Student: The target is an SRPBCC family protein from an unclassified Pedobacter, possibly a single domain of it: MGTNNNMSLEVTREFQVPAEQVYNAWTEFEALKQWWKPLNSELTDLQNELKPQGIVKYTFTRSDNSETYTVGGEYSEVVPGKKLVYSWKWELPEETTTENDYKLDIEFNDQGSGSVLKVKQEGFESEEASKPHYEGWESALDALGSYLGGGNSESGSNAGSQDAEVAGWNEAPEQQKVAE

The starting design is a 76-residue minibinder: SDAIRARIRELVDRIKRTRAEIKAGSSDVNRLVSELISLARELYRFVRDHGVEGRSEYISLIIFVFFLNVPEKPSQ

How does it sit?

Tutor: Its third helix lies against the target's Trp90, His133 and neighbors, its second reaches Leu39 and Glu67, and its first touches Glu135 and Trp169. All structures and binding outcomes here are predicted by a model, not measured.

Student: What happens with aspartate in place of the binder's Glu57, which rests on the target's Ala129 near the like-charged Glu128?

Tutor: Computed binding holds steady, so the starting design remains the running best. The shorter acid hydrogen-bonds to the target's Ser126 and Ala129 backbone, without evident benefit.

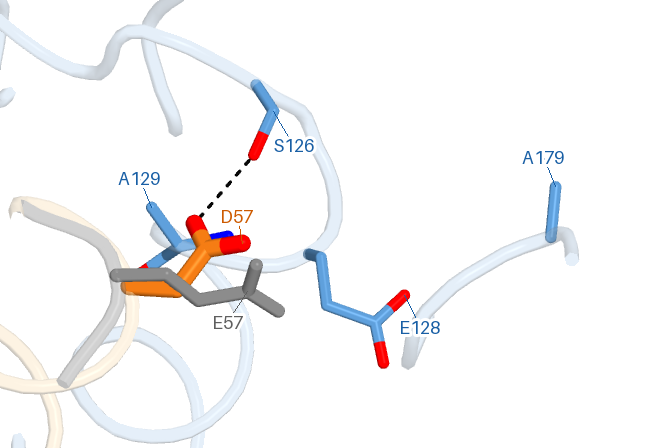
Aspartate in place of Glu57 near Ser126, Glu128 and Ala129, with the old side chain gray, the new orange and target residues blue. In every panel, a dashed line is a polar contact in that particular model; the text counts only contacts that most of the models share.

Student: Take histidine in place of Glu57, glutamate in place of Ser60 and leucine in place of Phe67. Ser60 hydrogen-bonds to the target's Ala129 and His133, while Phe67 contacts its Trp36, Trp88, His133, Gly136 and Trp137.

Tutor: This variant underperforms in silico. Histidine touches the target's Glu128, glutamate bonds to Asn100, Tyr102 and His133, and leucine reaches only Trp90 and His133. No single mutation can be blamed.

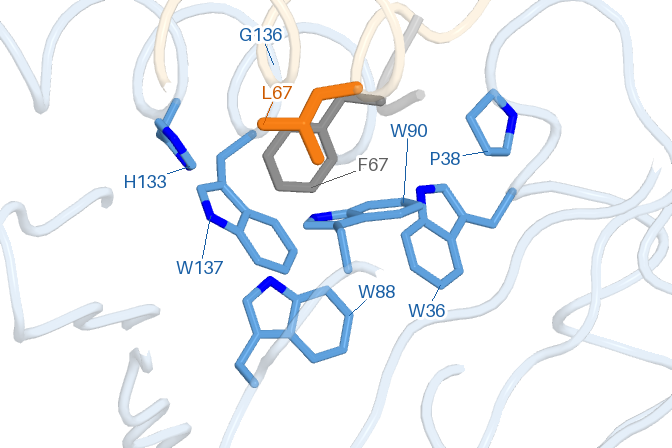
Leucine in place of Phe67, with the target's Trp36, Trp90 and His133.

Student: And lysine in place of Arg5, which forms a salt bridge with the target's Glu180?

Tutor: The prediction hardly moves. Lysine finds no lasting partner, suggesting that this bridge matters little.

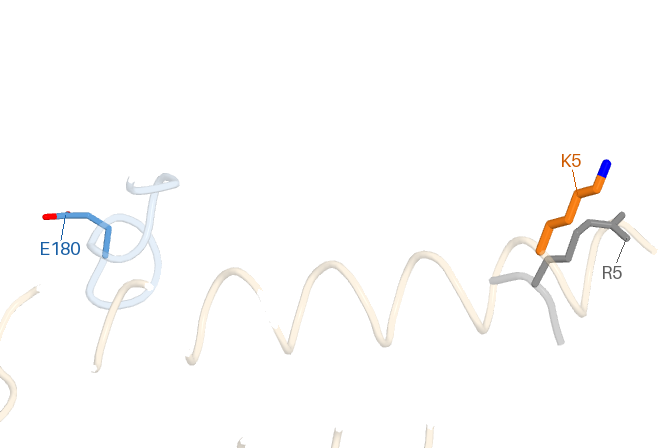
Lysine in place of Arg5, with the target's Glu180.

Student: Phe66 sits against the target's Leu39, Tyr69, Trp90 and Leu92. What about aspartate in its place?

Tutor: Computed binding goes down. Only the Trp90 contact survives, and the binder shifts. A small charged group probably suits this hydrophobic patch poorly.

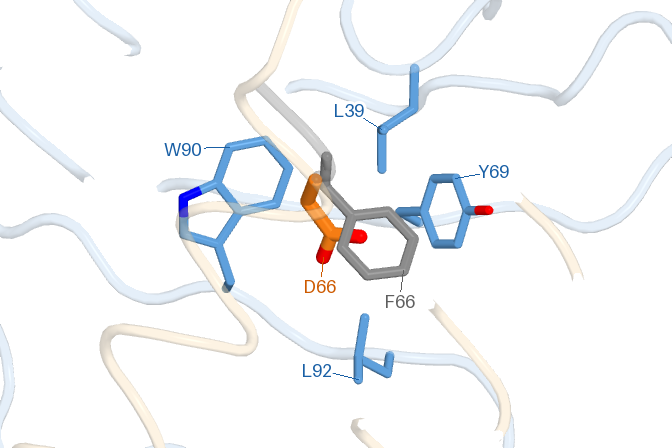
Aspartate in place of Phe66, with the target's Leu39, Tyr69, Trp90 and Leu92.

Student: What of arginine in place of Tyr58, which has no regular contact with the target?

Tutor: By the model, that is less likely to bind. Arginine grazes the target's Lys177, and the binder's Arg55 loses its bridge to the target's Glu99. The effect may be indirect, through the third helix's positioning.

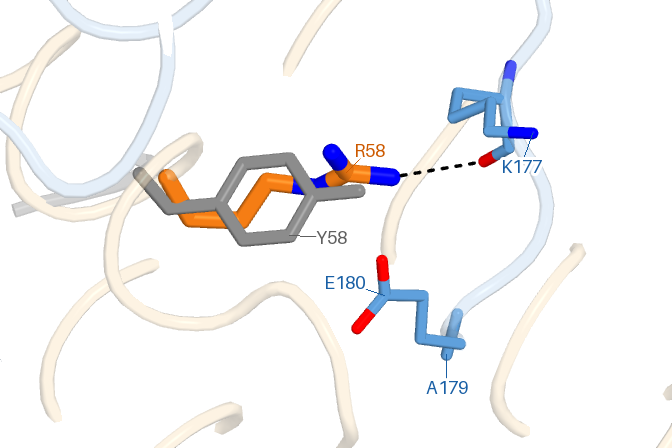
Arginine in place of Tyr58, with the target's Lys177.

Student: And glutamine in place of Lys16, which leans on the target's Trp169?

Tutor: It performs about the same in silico. The contact disappears, so it seems dispensable.

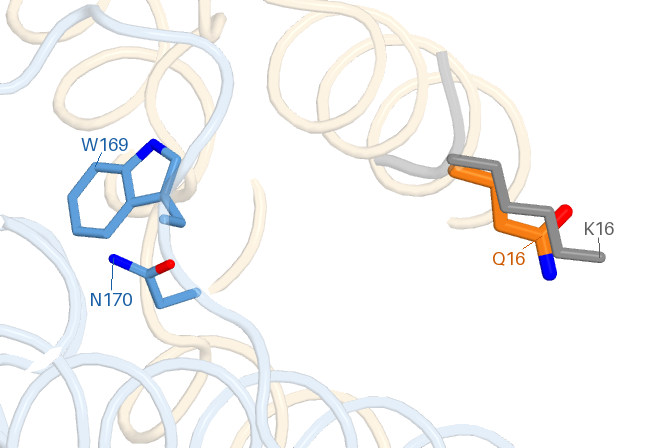
Glutamine in place of Lys16, with the target's Trp169.

Student: How about tryptophan in place of Phe66, on the hydrophobic patch around the target's Leu39?

Tutor: Computed binding goes up, making this the running best. Tryptophan keeps the target's Leu39, Tyr69 and Leu92, trades Trp90 for Pro93, and hydrogen-bonds to Tyr69 through its own backbone. The broader ring probably fits the patch better.

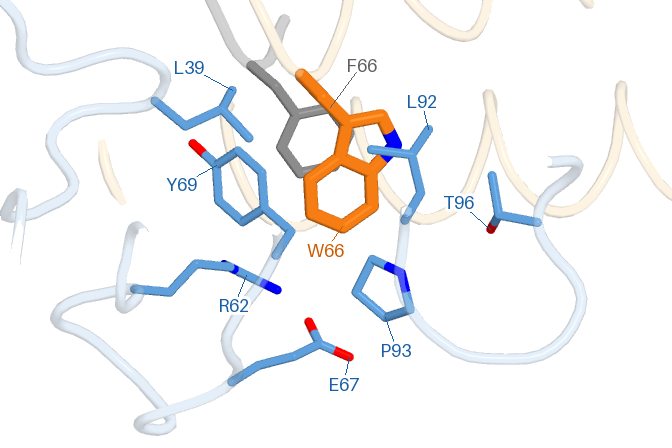
Tryptophan in place of Phe66, with the target's Leu39, Tyr69, Leu92 and Pro93.

Student: Ser56 hydrogen-bonds to the target's Glu125. What does lysine in its place do?

Tutor: Computed binding falls sharply. Lysine touches the target's Glu99 and Glu125 and bonds to the Gly123 backbone, but the binder shifts. Despite the nearby acids, the site may lack room for a long side chain.

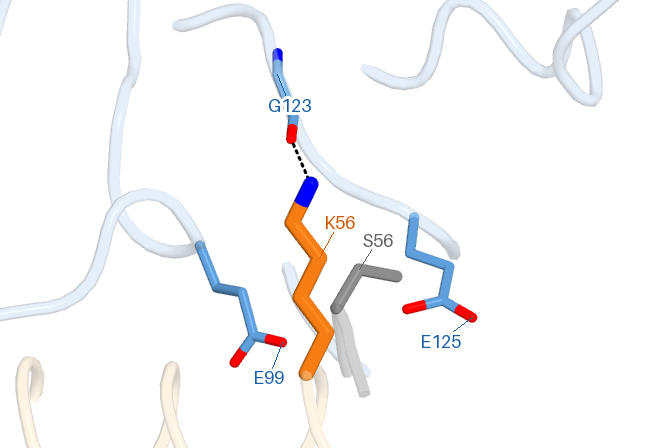
Lysine in place of Ser56, with the target's Glu99, Gly123 and Glu125.

Student: Consider asparagine in place of Tyr44, glutamine in place of Phe67 and asparagine in place of Leu68. Tyr44 touches the target's Glu95 and Thr96, Phe67 its Trp90, His133, Gly136 and Trp137, and Leu68 pairs backbones with its Leu39.

Tutor: Together they underperform in silico. Asn44 bonds to the target's Glu95 backbone, Gln67 retains only Trp90, and the backbone pairing persists. Lost packing could be responsible, though no position is singled out.

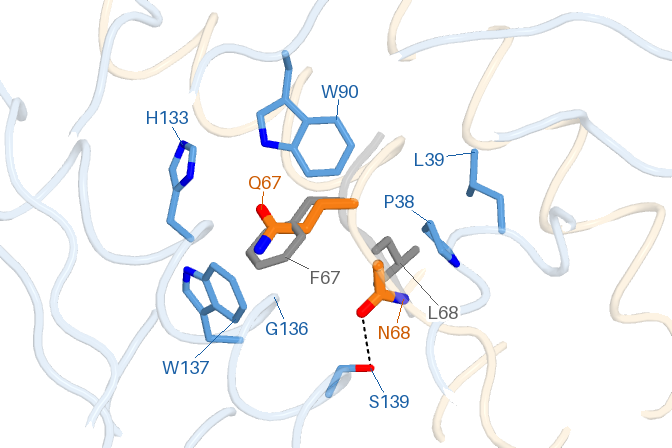
Glutamine in place of Phe67 and asparagine in place of Leu68, with the target's Leu39 and Trp90.

Student: What about lysine in place of Glu57, leucine in place of Phe67 and arginine in place of Lys73? Glu57 now contacts the target's Ser126, Glu128 and Ala129, Phe67 sits as before, and Lys73 has no steady partner.

Tutor: The model finds this far less likely to bind. The binder moves, lysine only brushes the target's Glu125, leucine keeps Trp90 and His133, and arginine stays unpaired. Losing the Ser126 hydrogen bond may contribute, but the mutations cannot be separated.

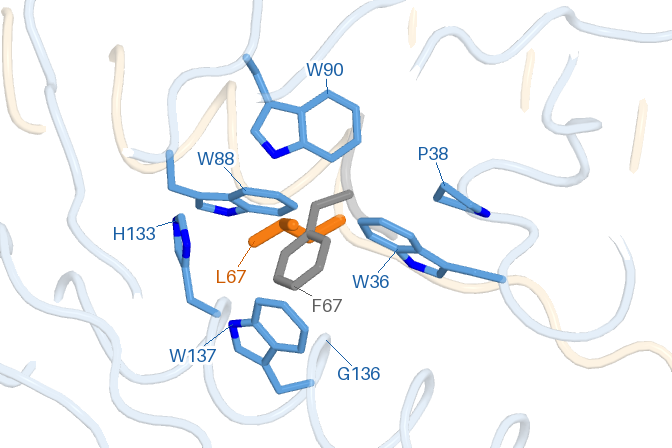
Leucine in place of Phe67, with the target's Trp90, His133, Gly136 and Trp137.

Student: Suppose we have glutamate in place of Asp13, aspartate in place of Arg19 and alanine in place of Arg41. Asp13 has no steady partner, while the arginines bridge to the target's Glu135 and Glu67, respectively.

Tutor: That underperforms badly in silico. Both bridges vanish, Glu13 remains unpaired, and the binder repositions. Removing positive charges facing acids is a plausible cause, though neither bridge is removed alone.

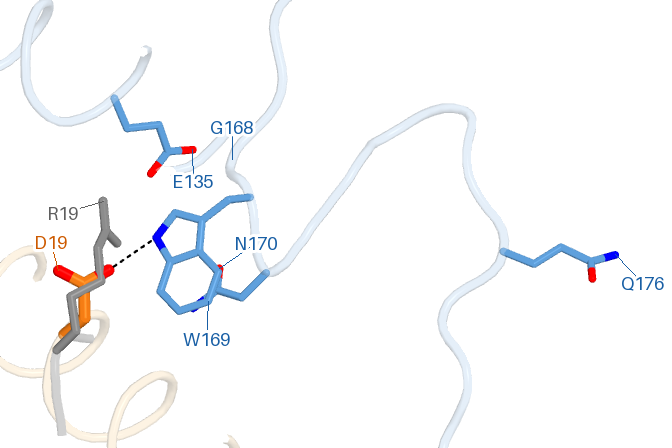
Aspartate in place of Arg19, with the target's Glu135 and Trp169.

Student: With Trp66 present, what about aspartate in place of Glu57, beside the target's Ser126, Glu128 and Ala129?

Tutor: This outperforms the running best in silico and replaces it. Aspartate keeps the target's Ser126 and Ala129 but leaves Glu128, perhaps easing repulsion. Since the same mutation was neutral earlier, its value seems to depend on the surrounding design.

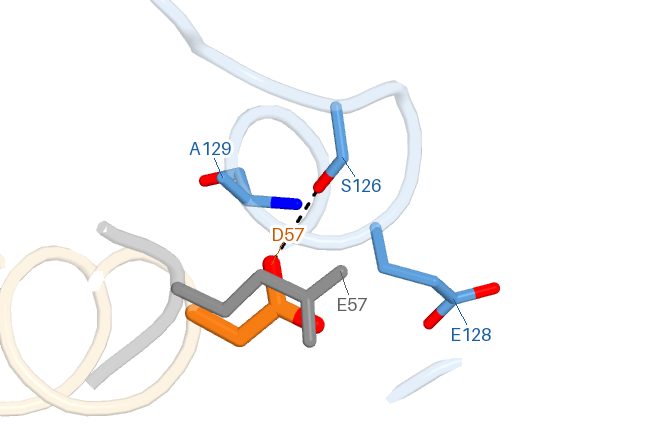
Aspartate in place of Glu57, with the target's Ser126, Glu128 and Ala129.

Student: And methionine in place of Trp66, which covers the target's Leu39, Tyr69, Leu92 and Pro93?

Tutor: Computed binding drops steeply. Methionine touches the target's Leu39, Tyr69 and Trp90 but loses Leu92, Pro93 and the backbone hydrogen bond, and the binder shifts. Hydrophobicity alone appears insufficient without a broad ring.

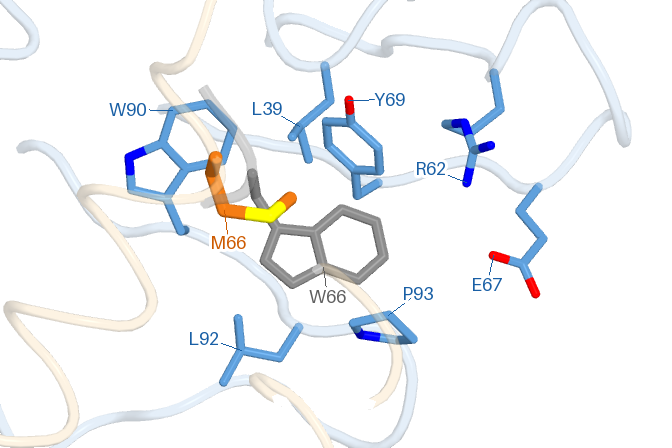
Methionine in place of Trp66, with the target's Leu39, Tyr69, Leu92 and Pro93.

Student: The binder's Asn69 bonds to the target's Ser139 backbone and touches Ala140. What about glutamine in its place?

Tutor: Computed binding is essentially unchanged, so asparagine stays. Glutamine bonds to the backbones of the target's Trp35 and Lys37 and reaches Ala143, but the extra contacts bring no clear gain.

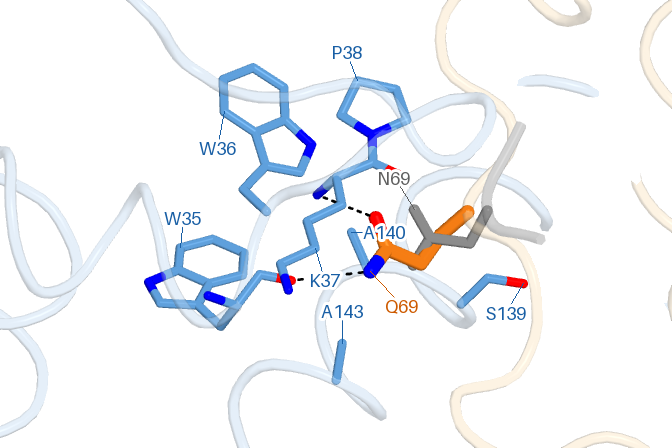
Glutamine in place of Asn69, with the target's Trp35, Lys37, Ser139 and Ala143.

Student: Now take isoleucine in place of Val33, phenylalanine in place of Leu68 and glutamine in place of Asn69. The first two meet the target's Leu39, by packing and backbone pairing respectively, and the third meets its Ser139 and Ala140.

Tutor: By the model, this variant is more likely to bind, and all three mutations enter the running best. Isoleucine adds the target's Asn40, phenylalanine preserves the pairing, and glutamine bonds as before. Glutamine alone was neutral, so the gain presumably involves one or both of the others.

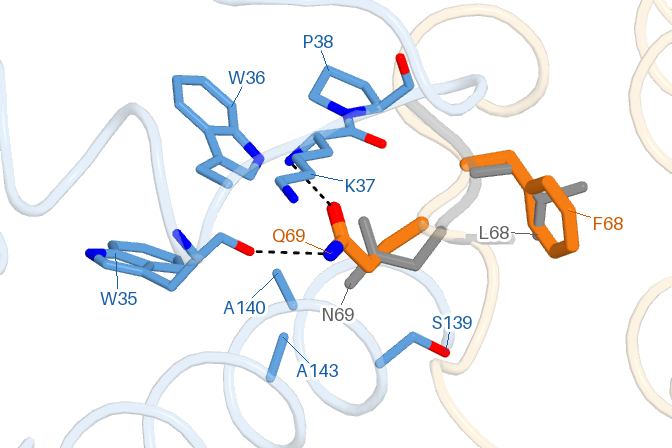
Phenylalanine in place of Leu68 and glutamine in place of Asn69, with the target's Trp35, Lys37 and Ser139.

Student: What about lysine in place of Arg41, the partner of the target's Glu67?

Tutor: They come out about level in silico, and arginine stays. Lysine bridges to the target's Glu67 and Glu94, suggesting either positive residue serves.

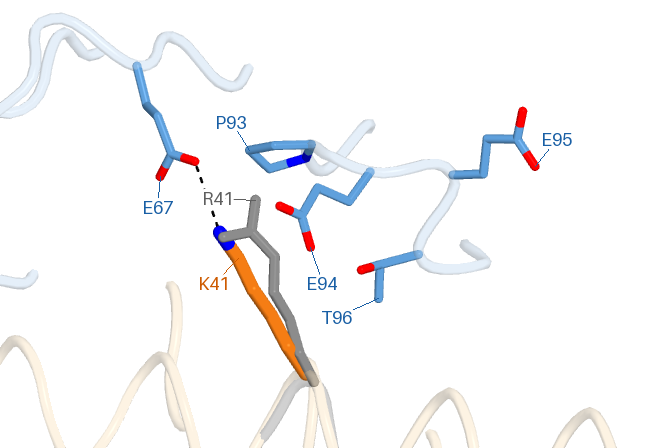
Lysine in place of Arg41, with the target's Glu67 and Glu94.

Student: And tryptophan in place of Phe64, which lies on the target's Pro132, Glu135, Gly136 and Trp169?

Tutor: Computed binding stays much the same, so phenylalanine remains. Tryptophan keeps the target's Pro132 and Trp169, adding His133 and a bond to the Pro132 backbone while losing Glu135 and Gly136. These exchanges may cancel.

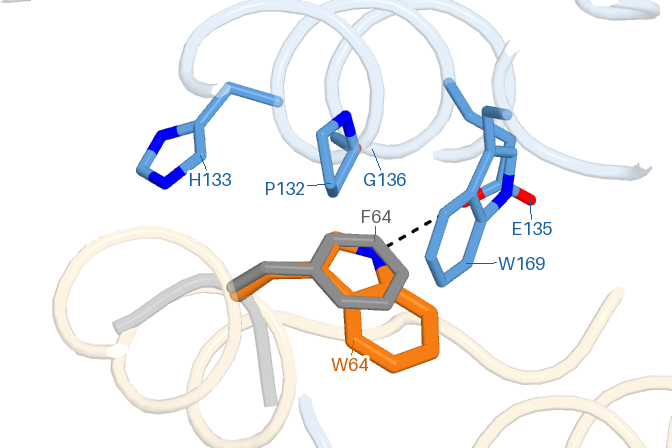
Tryptophan in place of Phe64, with the target's Pro132, His133 and Trp169.

Student: What about glycine in place of Phe67, now against the target's Trp90, His133 and Gly136?

Tutor: The model sees little difference, and the running best stands. Glycine scarcely reaches the target's Pro38 and Trp90, so the contacts do not explain this tolerance. It cautions against blaming position 67 for the earlier combined losses.

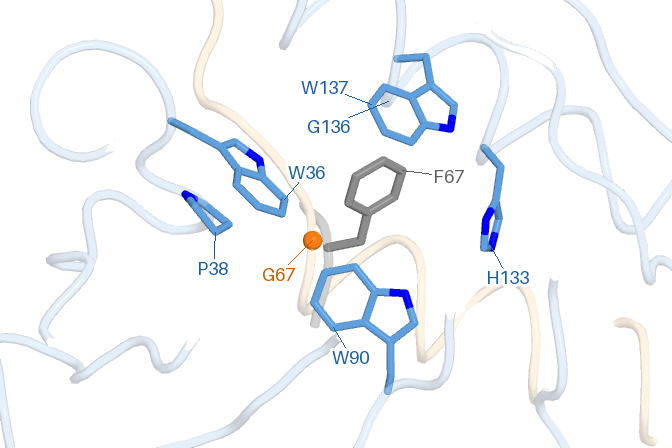
Glycine in place of Phe67, with the target's Pro38, Trp90 and His133.

Student: Which design is best overall?

Tutor: The one carrying Ile33, Asp57, Trp66, Phe68 and Gln69. It far outperforms the start in silico, with a confidently predicted interface: SDAIRARIRELVDRIKRTRAEIKAGSSDVNRLISELISLARELYRFVRDHGVEGRSDYISLIIFVWFFQVPEKPSQ

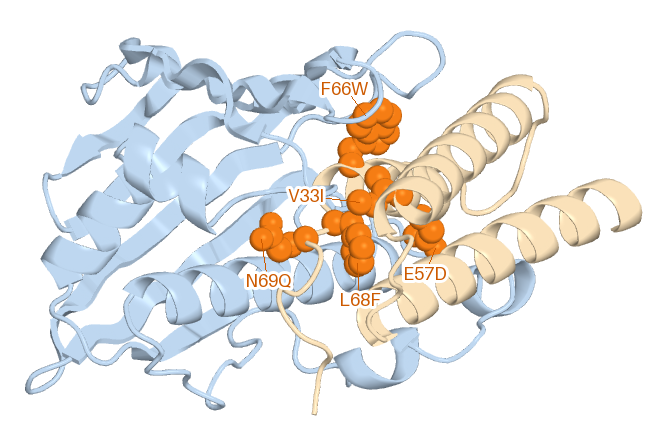
The final complex, with the target pale blue, the binder pale orange and side chains differing from the start as orange spheres.

Student: What does this target want from a binder?

Tutor: The predictions favor a broad aromatic at binder position 66, preferably tryptophan, against the target's Leu39, Tyr69, Leu92 and Pro93. They favor small polar residues nearby: serine at 56 facing the target's Glu125, and, alongside Trp66, aspartate at 57 facing its Ser126. Ile33, Phe68 and Gln69 are favored as a set. Positive residues at 19 and 41, opposite the target's Glu135 and Glu67, seem worth keeping, although that evidence comes from combined mutations. Position 64 accepts either aromatic tried, while 5, 16 and even 67 tolerate losing contacts. The predictions disfavor aspartate or methionine at 66, lysine at 56 and arginine at 58.